Scientist: Which surface of the target does this nanobody cover?

Colleague: A patch of helices, strands and loops on a tail fibers protein from Caudoviricetes. The structures and rankings are all computed, so any verdict on binding is a prediction rather than a measurement.

Scientist: The target sequence is MELNTTGMVRFVLTIQGKTFYVDSSLPPEMWEGRSKTHQENYLREILMSQVSITAQLPATEEAILKKRVHELEQEVARLKKQATPTFRYPPGVTIGHLPDQR

The starting nanobody is QVQLVESGGGLVQAGGSLRLSCAASGSISSIIGMGWYRQAPGKERELVAAIETKLGGTYYADSVKGRFTISRDNAKNTVYLQMNSLKPEDTAVYYCAAFNIGDTEPYWGQGTQVTVSS

A model of the two together, with the target as the first chain:
């Protein structure tokens, strides 16, 4: 089983040959000690209760144009704010308590 | 956002019992398990016991097997840790944790002190 960067369980889903990863904060001790049958049943319950399935129609020309207008409006706003930040967080700086600054 | 509220810690004589409670509230739909970690001074935090929210499977650290029991009530928003036959080695801050899907970090409670005197 795969682990994510925090050492917690990463679920691996394969649909029609495509692989999707779903991260979790489930400790591996809860997972590795289970039978394959239990692991499969547990994952099935997670998928049934946590996964949202939505059908989406192909974008219409109007929807495409609206999206493009929105993107351009965001770019204009970004340029008006000007100043690419010259400061980057140094390696090792913890920012978990700071507001997002993007 | 998930909030966890622990209760039930305190001071107890060796051989005694305590029951910890942890109530989860907020956006709890992503929670797939809950449990307790503990951290004694000078030691790393360790997973003590955990329970699945759906199938009810449990995990216990070897050091607590047979003495501690984790359970979840009918509302499924609250978990309990029954701690029996307590030893001085069980002295630690106990943190409730909620394990979620979609993120890599658990939600943590504030911690509750358990002190077992000789």

Numbering runs sequentially along each chain, with no antibody scheme. What sits where?

Colleague: The binder's CDR1 and CDR2 mainly meet the helical face, including target M30, H38, Y42 and I46. CDR3 runs along target D23 to S25, pairing backbone with backbone.

Scientist: Take I51V/P106R. Binder I51, in CDR2, grazes target M30, and P106, in CDR3, rests on M8 and S25.

Colleague: The ranking holds level, so the parent sequence stays. V51 remains marginal. R106 keeps the packing and hydrogen-bonds to the target's S25 backbone, but other CDR3 contacts drop away, perhaps cancelling the benefit.

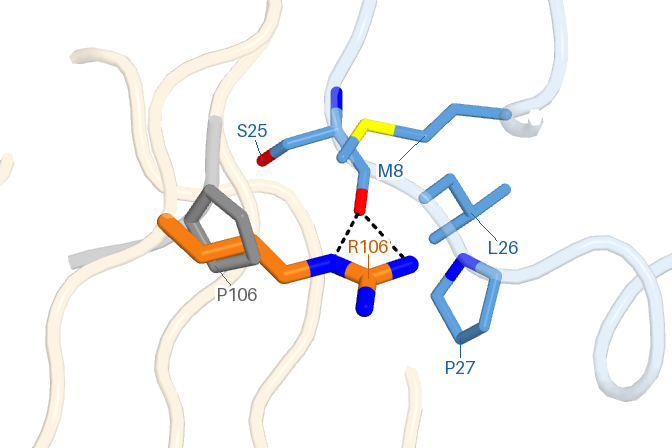
P106R near target M8 and S25, with the old side chain gray, the new one orange and target residues blue. Dashes in these pictures mark polar contacts in a single prediction; the discussion ignores those that don't recur across predictions.

Scientist: What about G33M/I51Q/E105A? These have only glancing contacts: G33, in CDR1, with target Y42, I51 with M30, and E105 with T6 and S25.

Colleague: That design ranks worse. M33 reaches target L26 and M30, Q51 loses touch, and A105 only brushes S25. Binder L47 and Y59 both leave target E29, so the added bulk may displace neighbors, though no change is isolated.

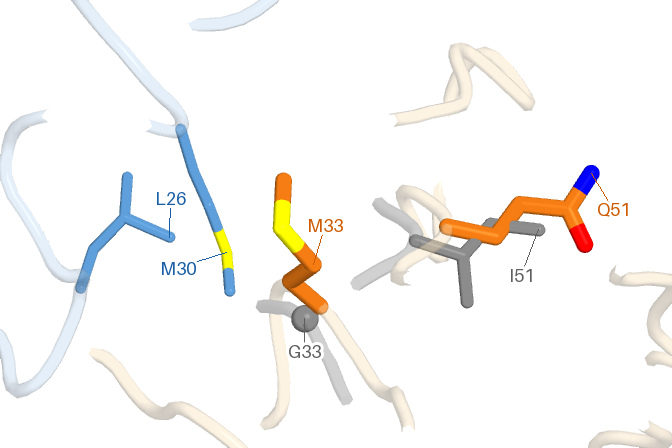
G33M and I51Q beside target L26 and M30.

Scientist: And A50G/Y59W in CDR2? A50 lies against target M30, and Y59 against E29.

Colleague: A predicted gain, and this becomes the parent sequence. G50 mostly withdraws from M30, while W59 covers both E29 and M30 and hydrogen-bonds to the E29 backbone. The larger ring plausibly fits better, possibly helped by the room glycine leaves.

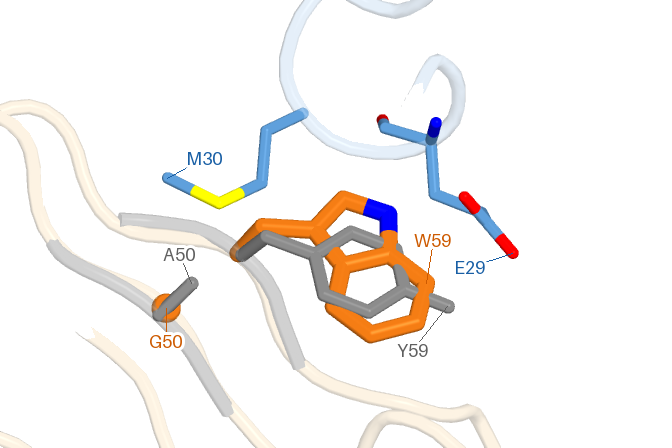
Y59W and A50G with target E29 and M30.

Scientist: How does S29N/G50D/G102E fare? Binder S29 makes a backbone hydrogen bond to target Q50, binder G50 skims M30, and G102 pairs with the D23 backbone.

Colleague: The predicted effect is strongly negative. No reliable pose emerges, so explanations are tentative. Acidic side chains replacing glycines near greasy M30 and acidic D23 could bring crowding or repulsion.

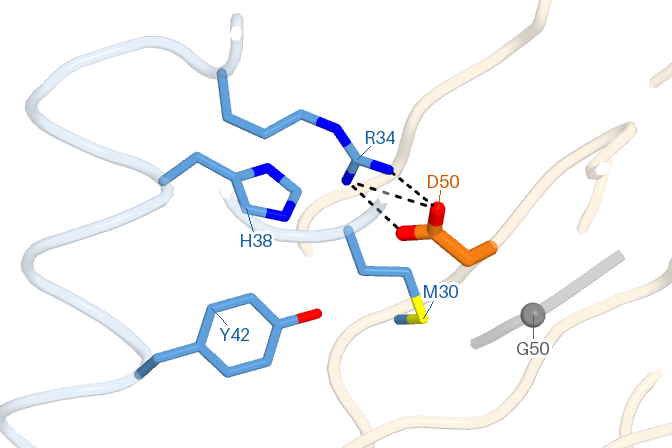
G50D with target M30, R34, H38 and Y42.

Scientist: Consider G50N/N100H/P106I. G50 is beside target M30, N100 bonds to S25 through backbone and side chain, and P106 touches M8 and S25.

Colleague: It scores far below the parent sequence, and its placement is too uncertain to read contacts. Both designs with a polar side chain at binder position 50 fare badly, hinting at limited room, but each carries other changes.

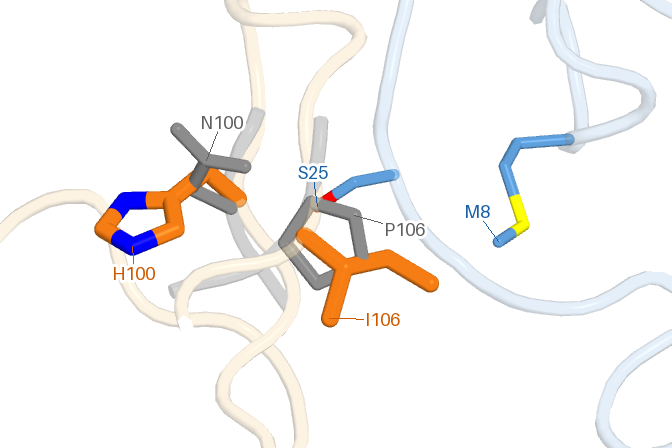
N100H and P106I near target M8 and S25, with the variant laid onto the earlier pose.

Scientist: What of G33V/N100L? G33 hardly meets target Y42, and N100 has those bonds to S25.

Colleague: A large predicted loss. L100 keeps the backbone bonds, and V33 presses on target L26 and M30. Meanwhile, binder G57 loses its hydrogen bond to R34, and W59 its bond to E29. As with methionine, filling position 33 may push CDR2 out of place.

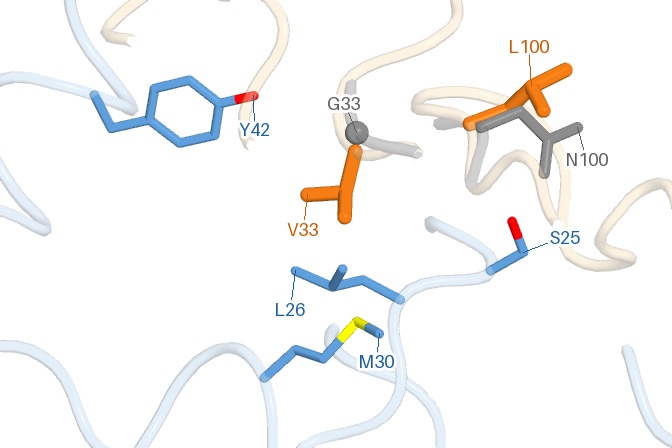
N100L and G33V with target S25, L26, M30 and Y42, the old binder laid onto the new pose.

Scientist: Try D103Y alone. D103, in CDR3, pairs its backbone with target S24 and S25.

Colleague: The score is essentially unchanged. Y103 makes the same bonds, which fits a position that works through its main chain.

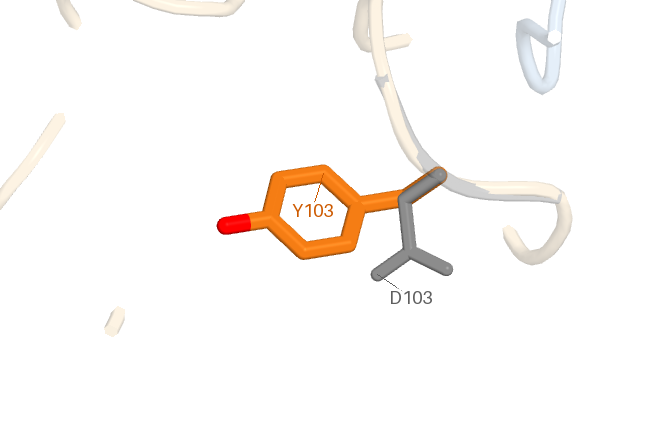
D103Y, with no target residue close enough to be drawn.

Scientist: And N100G, removing the side chain that bonds to target S25?

Colleague: It ranks alongside the parent sequence. G100 retains the backbone bonds to S25, so the asparagine's own hydrogen bond appears dispensable.

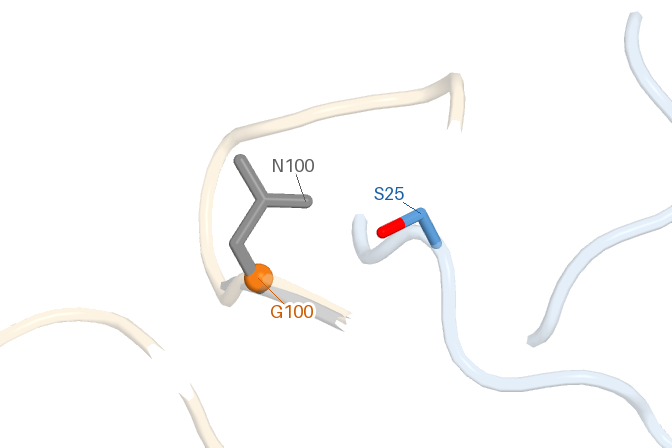
N100G next to target S25.

Scientist: What happens with I32L/T104A? I32, in CDR1, touches target F11 and I46 and bonds to Y42 through its backbone. T104, in CDR3, contacts N4, T6 and D23.

Colleague: The pair is predicted to destabilize the complex. L32 keeps its partners, but A104 holds only T6, and binder I101 slips off target F11. Either the smaller residue or the altered branching could loosen the fit.

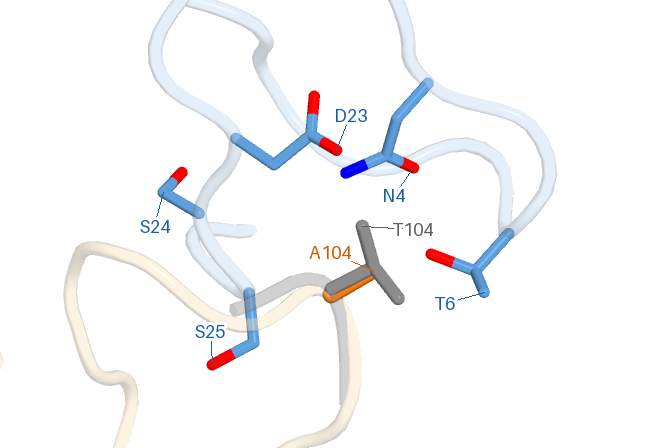
T104A among target N4, T6 and D23 to S25.

Scientist: Now W59H/F99M/N100A. W59 covers target E29 and M30, F99 in CDR3 spans S25, L26, P27 and M30, and N100 bonds to S25.

Colleague: The predicted effect is neutral. Histidine also has a ring NH and keeps the bond to the E29 backbone. M99 covers the same largely nonpolar patch, and A100 preserves the backbone bonds. The replacements seem to do the same jobs.

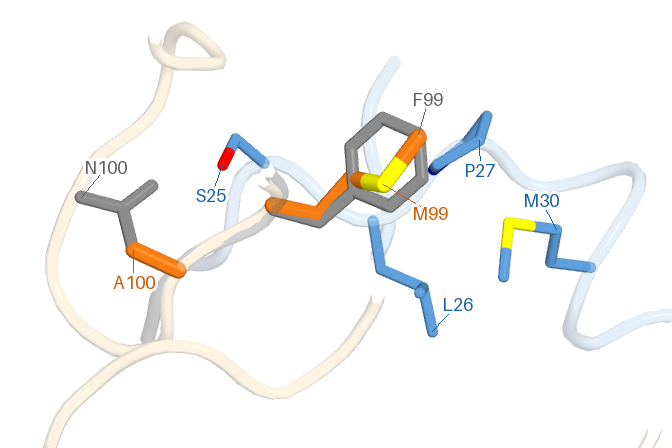
F99M and N100A with target S25, L26, P27 and M30.

Scientist: How about E52T/T58F in CDR2? E52 forms a salt bridge with target R34, hydrogen-bonds to H38 and leans on Y42. T58's backbone bonds to R34.

Colleague: That scores below the parent sequence. T52 retains only Y42, F58 scarcely reaches R34, and binder G57 also lets go of R34. Short, uncharged threonine probably cannot sustain this polar network, though F58 may share responsibility.

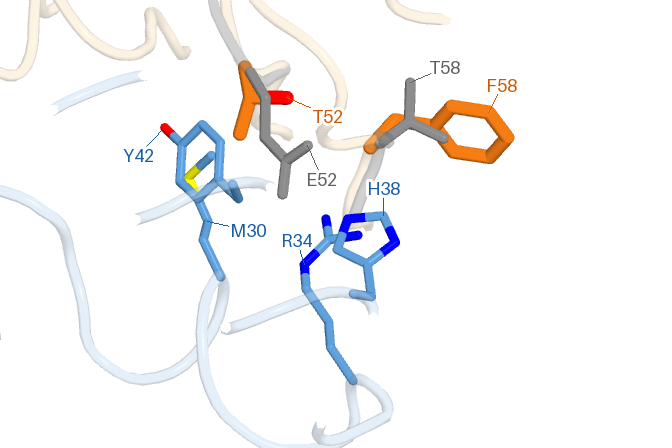
E52T and T58F near target R34, H38 and Y42.

Scientist: What does K54Y do? This CDR2 lysine lies against target E45.

Colleague: It is predicted to stabilize the complex and joins the parent sequence. Y54 spreads across target Y42, E45, I46 and S49, hydrogen-bonding to S49. Lysine might seem the natural partner for glutamate, but it made no salt bridge, and a broad ring apparently suits this helix better.

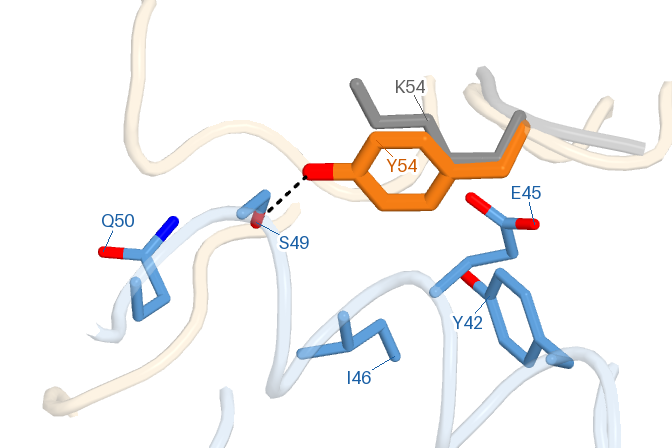
K54Y against target Y42, E45, I46 and S49, the old binder laid onto the new pose.

Scientist: Take S27Y/T104S. Binder S27, in CDR1, has no lasting contact, while T104 meets target N4, T6 and D23.

Colleague: Neither a predicted gain nor a loss. Y27 stays off the target, and S104 keeps only the packing and backbone bond with T6. Alanine did likewise, so the earlier loss may reflect I32L or the missing hydroxyl.

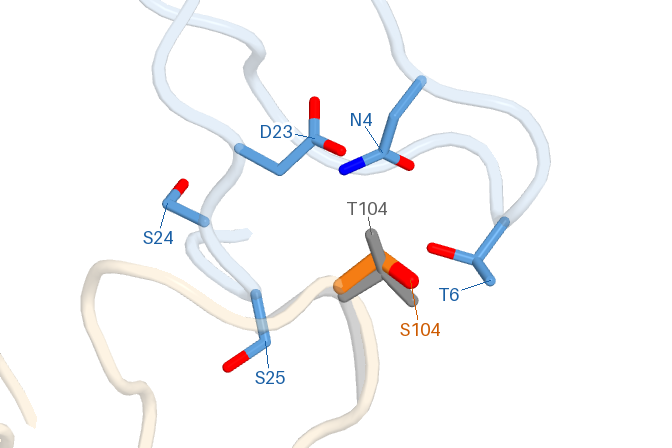
T104S with target N4, T6 and D23 to S25.

Scientist: And G57A? By now this CDR2 glycine merely brushes target R34.

Colleague: It scores about the same. A57 skims R34 and H38, so the methyl seems to fit without adding much.

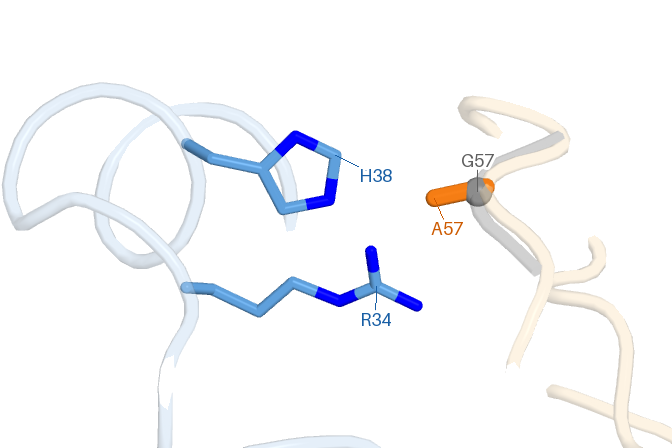
G57A near target R34 and H38.

Scientist: Suppose we combine G57A/N100L/D103Y. G57 borders target R34, N100 bonds to S25, and D103 pairs with S24 and S25.

Colleague: Together they rank better, and all three enter the parent sequence. A57 still only grazes R34 and H38. L100 and Y103 keep backbone bonds to S25, while the S24 bond goes. These contacts don't explain the gain, and G57A and D103Y were each neutral alone. Leucine's acceptance here does point toward G33V as the earlier problem.

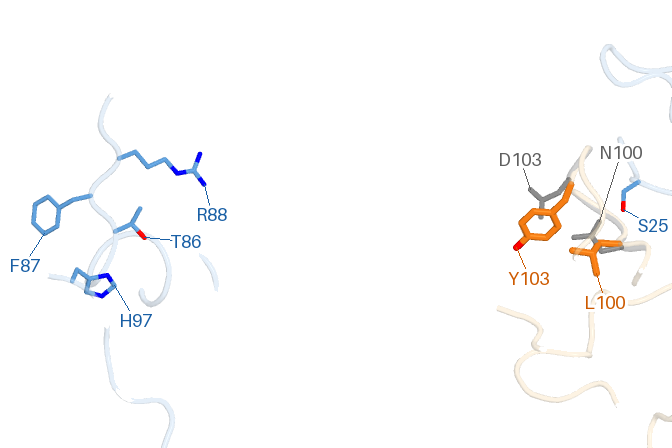
D103Y and N100L with target S25, T86, F87, R88 and H97.

Scientist: What about Y54K/L55G/W59Y in CDR2? Y54 spans target Y42, E45, I46 and S49, L55 rests on H38, N41 and Y42, and W59 bonds to the E29 backbone.

Colleague: The predicted effect is negative. K54 reaches only Y42 and E45, G55 makes no stable contact, and Y59 touches E29 and M30 without the hydrogen bond. Reduced coverage of the helix is a likely contributor.

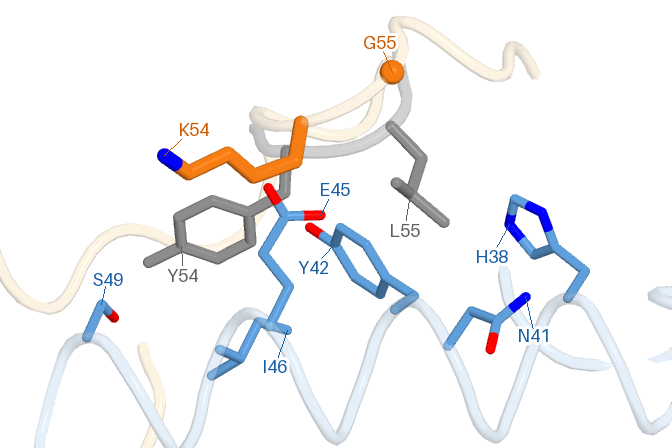
Y54K and L55G along target H38, N41, Y42, E45, I46 and S49.

Scientist: And Y54R/W59Y/I101T? Y54 and W59 have those same partners, and I101, in CDR3, nestles against target F11, V22, I46 and Q50.

Colleague: This ranks worse than the parent sequence. R54 bonds to S49 but misses I46, and Y59 again lacks the E29 bond. T101 keeps V22 and hydrogen-bonds to Q50 while leaving F11 and I46. Polar bonds may be poor compensation for lost hydrophobic packing, though the changes can't be separated.

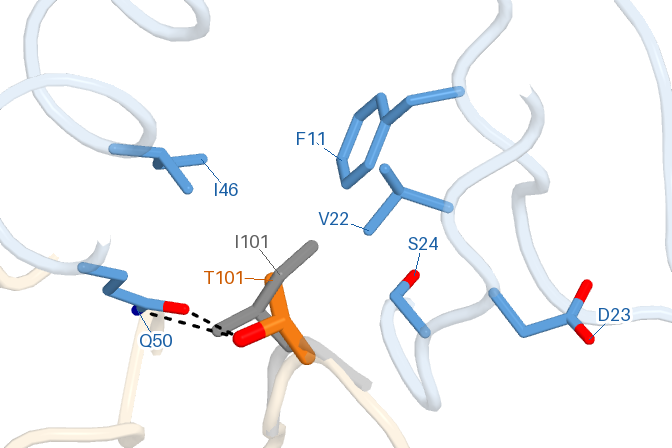
I101T among target F11, V22, I46 and Q50.

Scientist: What about Y54K by itself, replacing the ring that lies from target Y42 to S49?

Colleague: A predicted loss. K54 touches Y42 and E45 but gives up I46 and S49. With nothing else changed, this supports the value of tyrosine's reach.

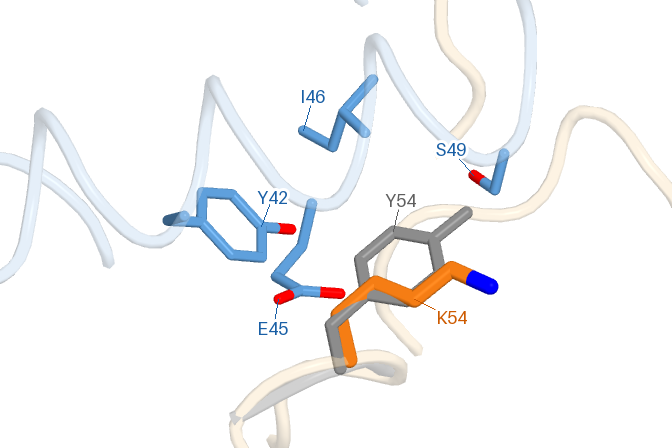
Y54K with target Y42, E45, I46 and S49.

Scientist: And Y54N/T58Y? Y54 covers that same stretch, and T58 makes its backbone bond to target R34.

Colleague: It scores below the parent sequence. Y58 preserves the bond, whereas N54 only just reaches E45. Asparagine is probably too short to cover the helix, although T58Y could also contribute.

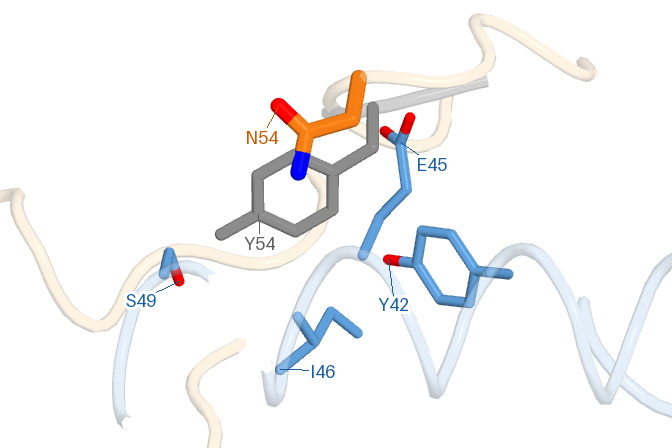
Y54N beside target Y42, E45, I46 and S49.

Scientist: Which design comes out best overall?

Colleague: The one carrying A50G/K54Y/G57A/Y59W/N100L/D103Y. It ranks far better than the start and has a confidently predicted interface.

Its sequence is QVQLVESGGGLVQAGGSLRLSCAASGSISSIIGMGWYRQAPGKERELVAGIETYLGATWYADSVKGRFTISRDNAKNTVYLQMNSLKPEDTAVYYCAAFLIGYTEPYWGQGTQVTVSS

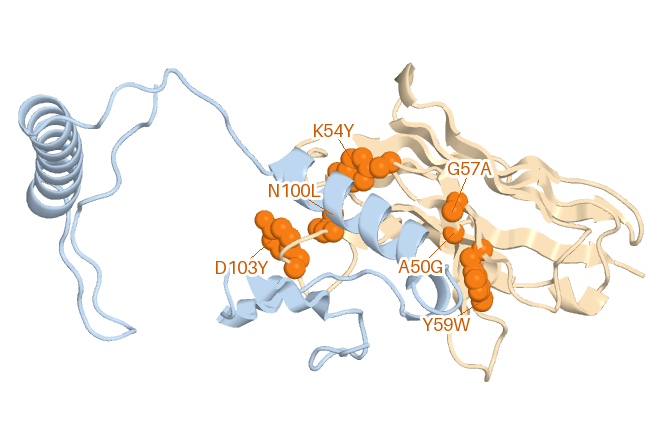
The whole final complex, with the target pale blue, the binder pale orange and side chains that differ from the start as orange spheres.

Scientist: So what does this target want from a binder?

Colleague: The predictions most clearly favor tyrosine at binder position 54, covering the target helix from Y42 to S49. Less directly, they favor E52 by target H38, a ring with an NH at 59 for the E29 backbone, and hydrophobic side chains at 32, 55, 99 and 101, against target F11, P27, M30, Y42 and I46.

CDR3 should keep its backbone bonds to target T6, D23 and S25. Binder positions 100 and 103 accept varied side chains, and 104 takes threonine or serine. The predictions disfavor lysine at 54. From designs with several changes, they also caution against arginine or asparagine there, bulk at 33, polar side chains at 50 or 101, and shortening 52 or 55.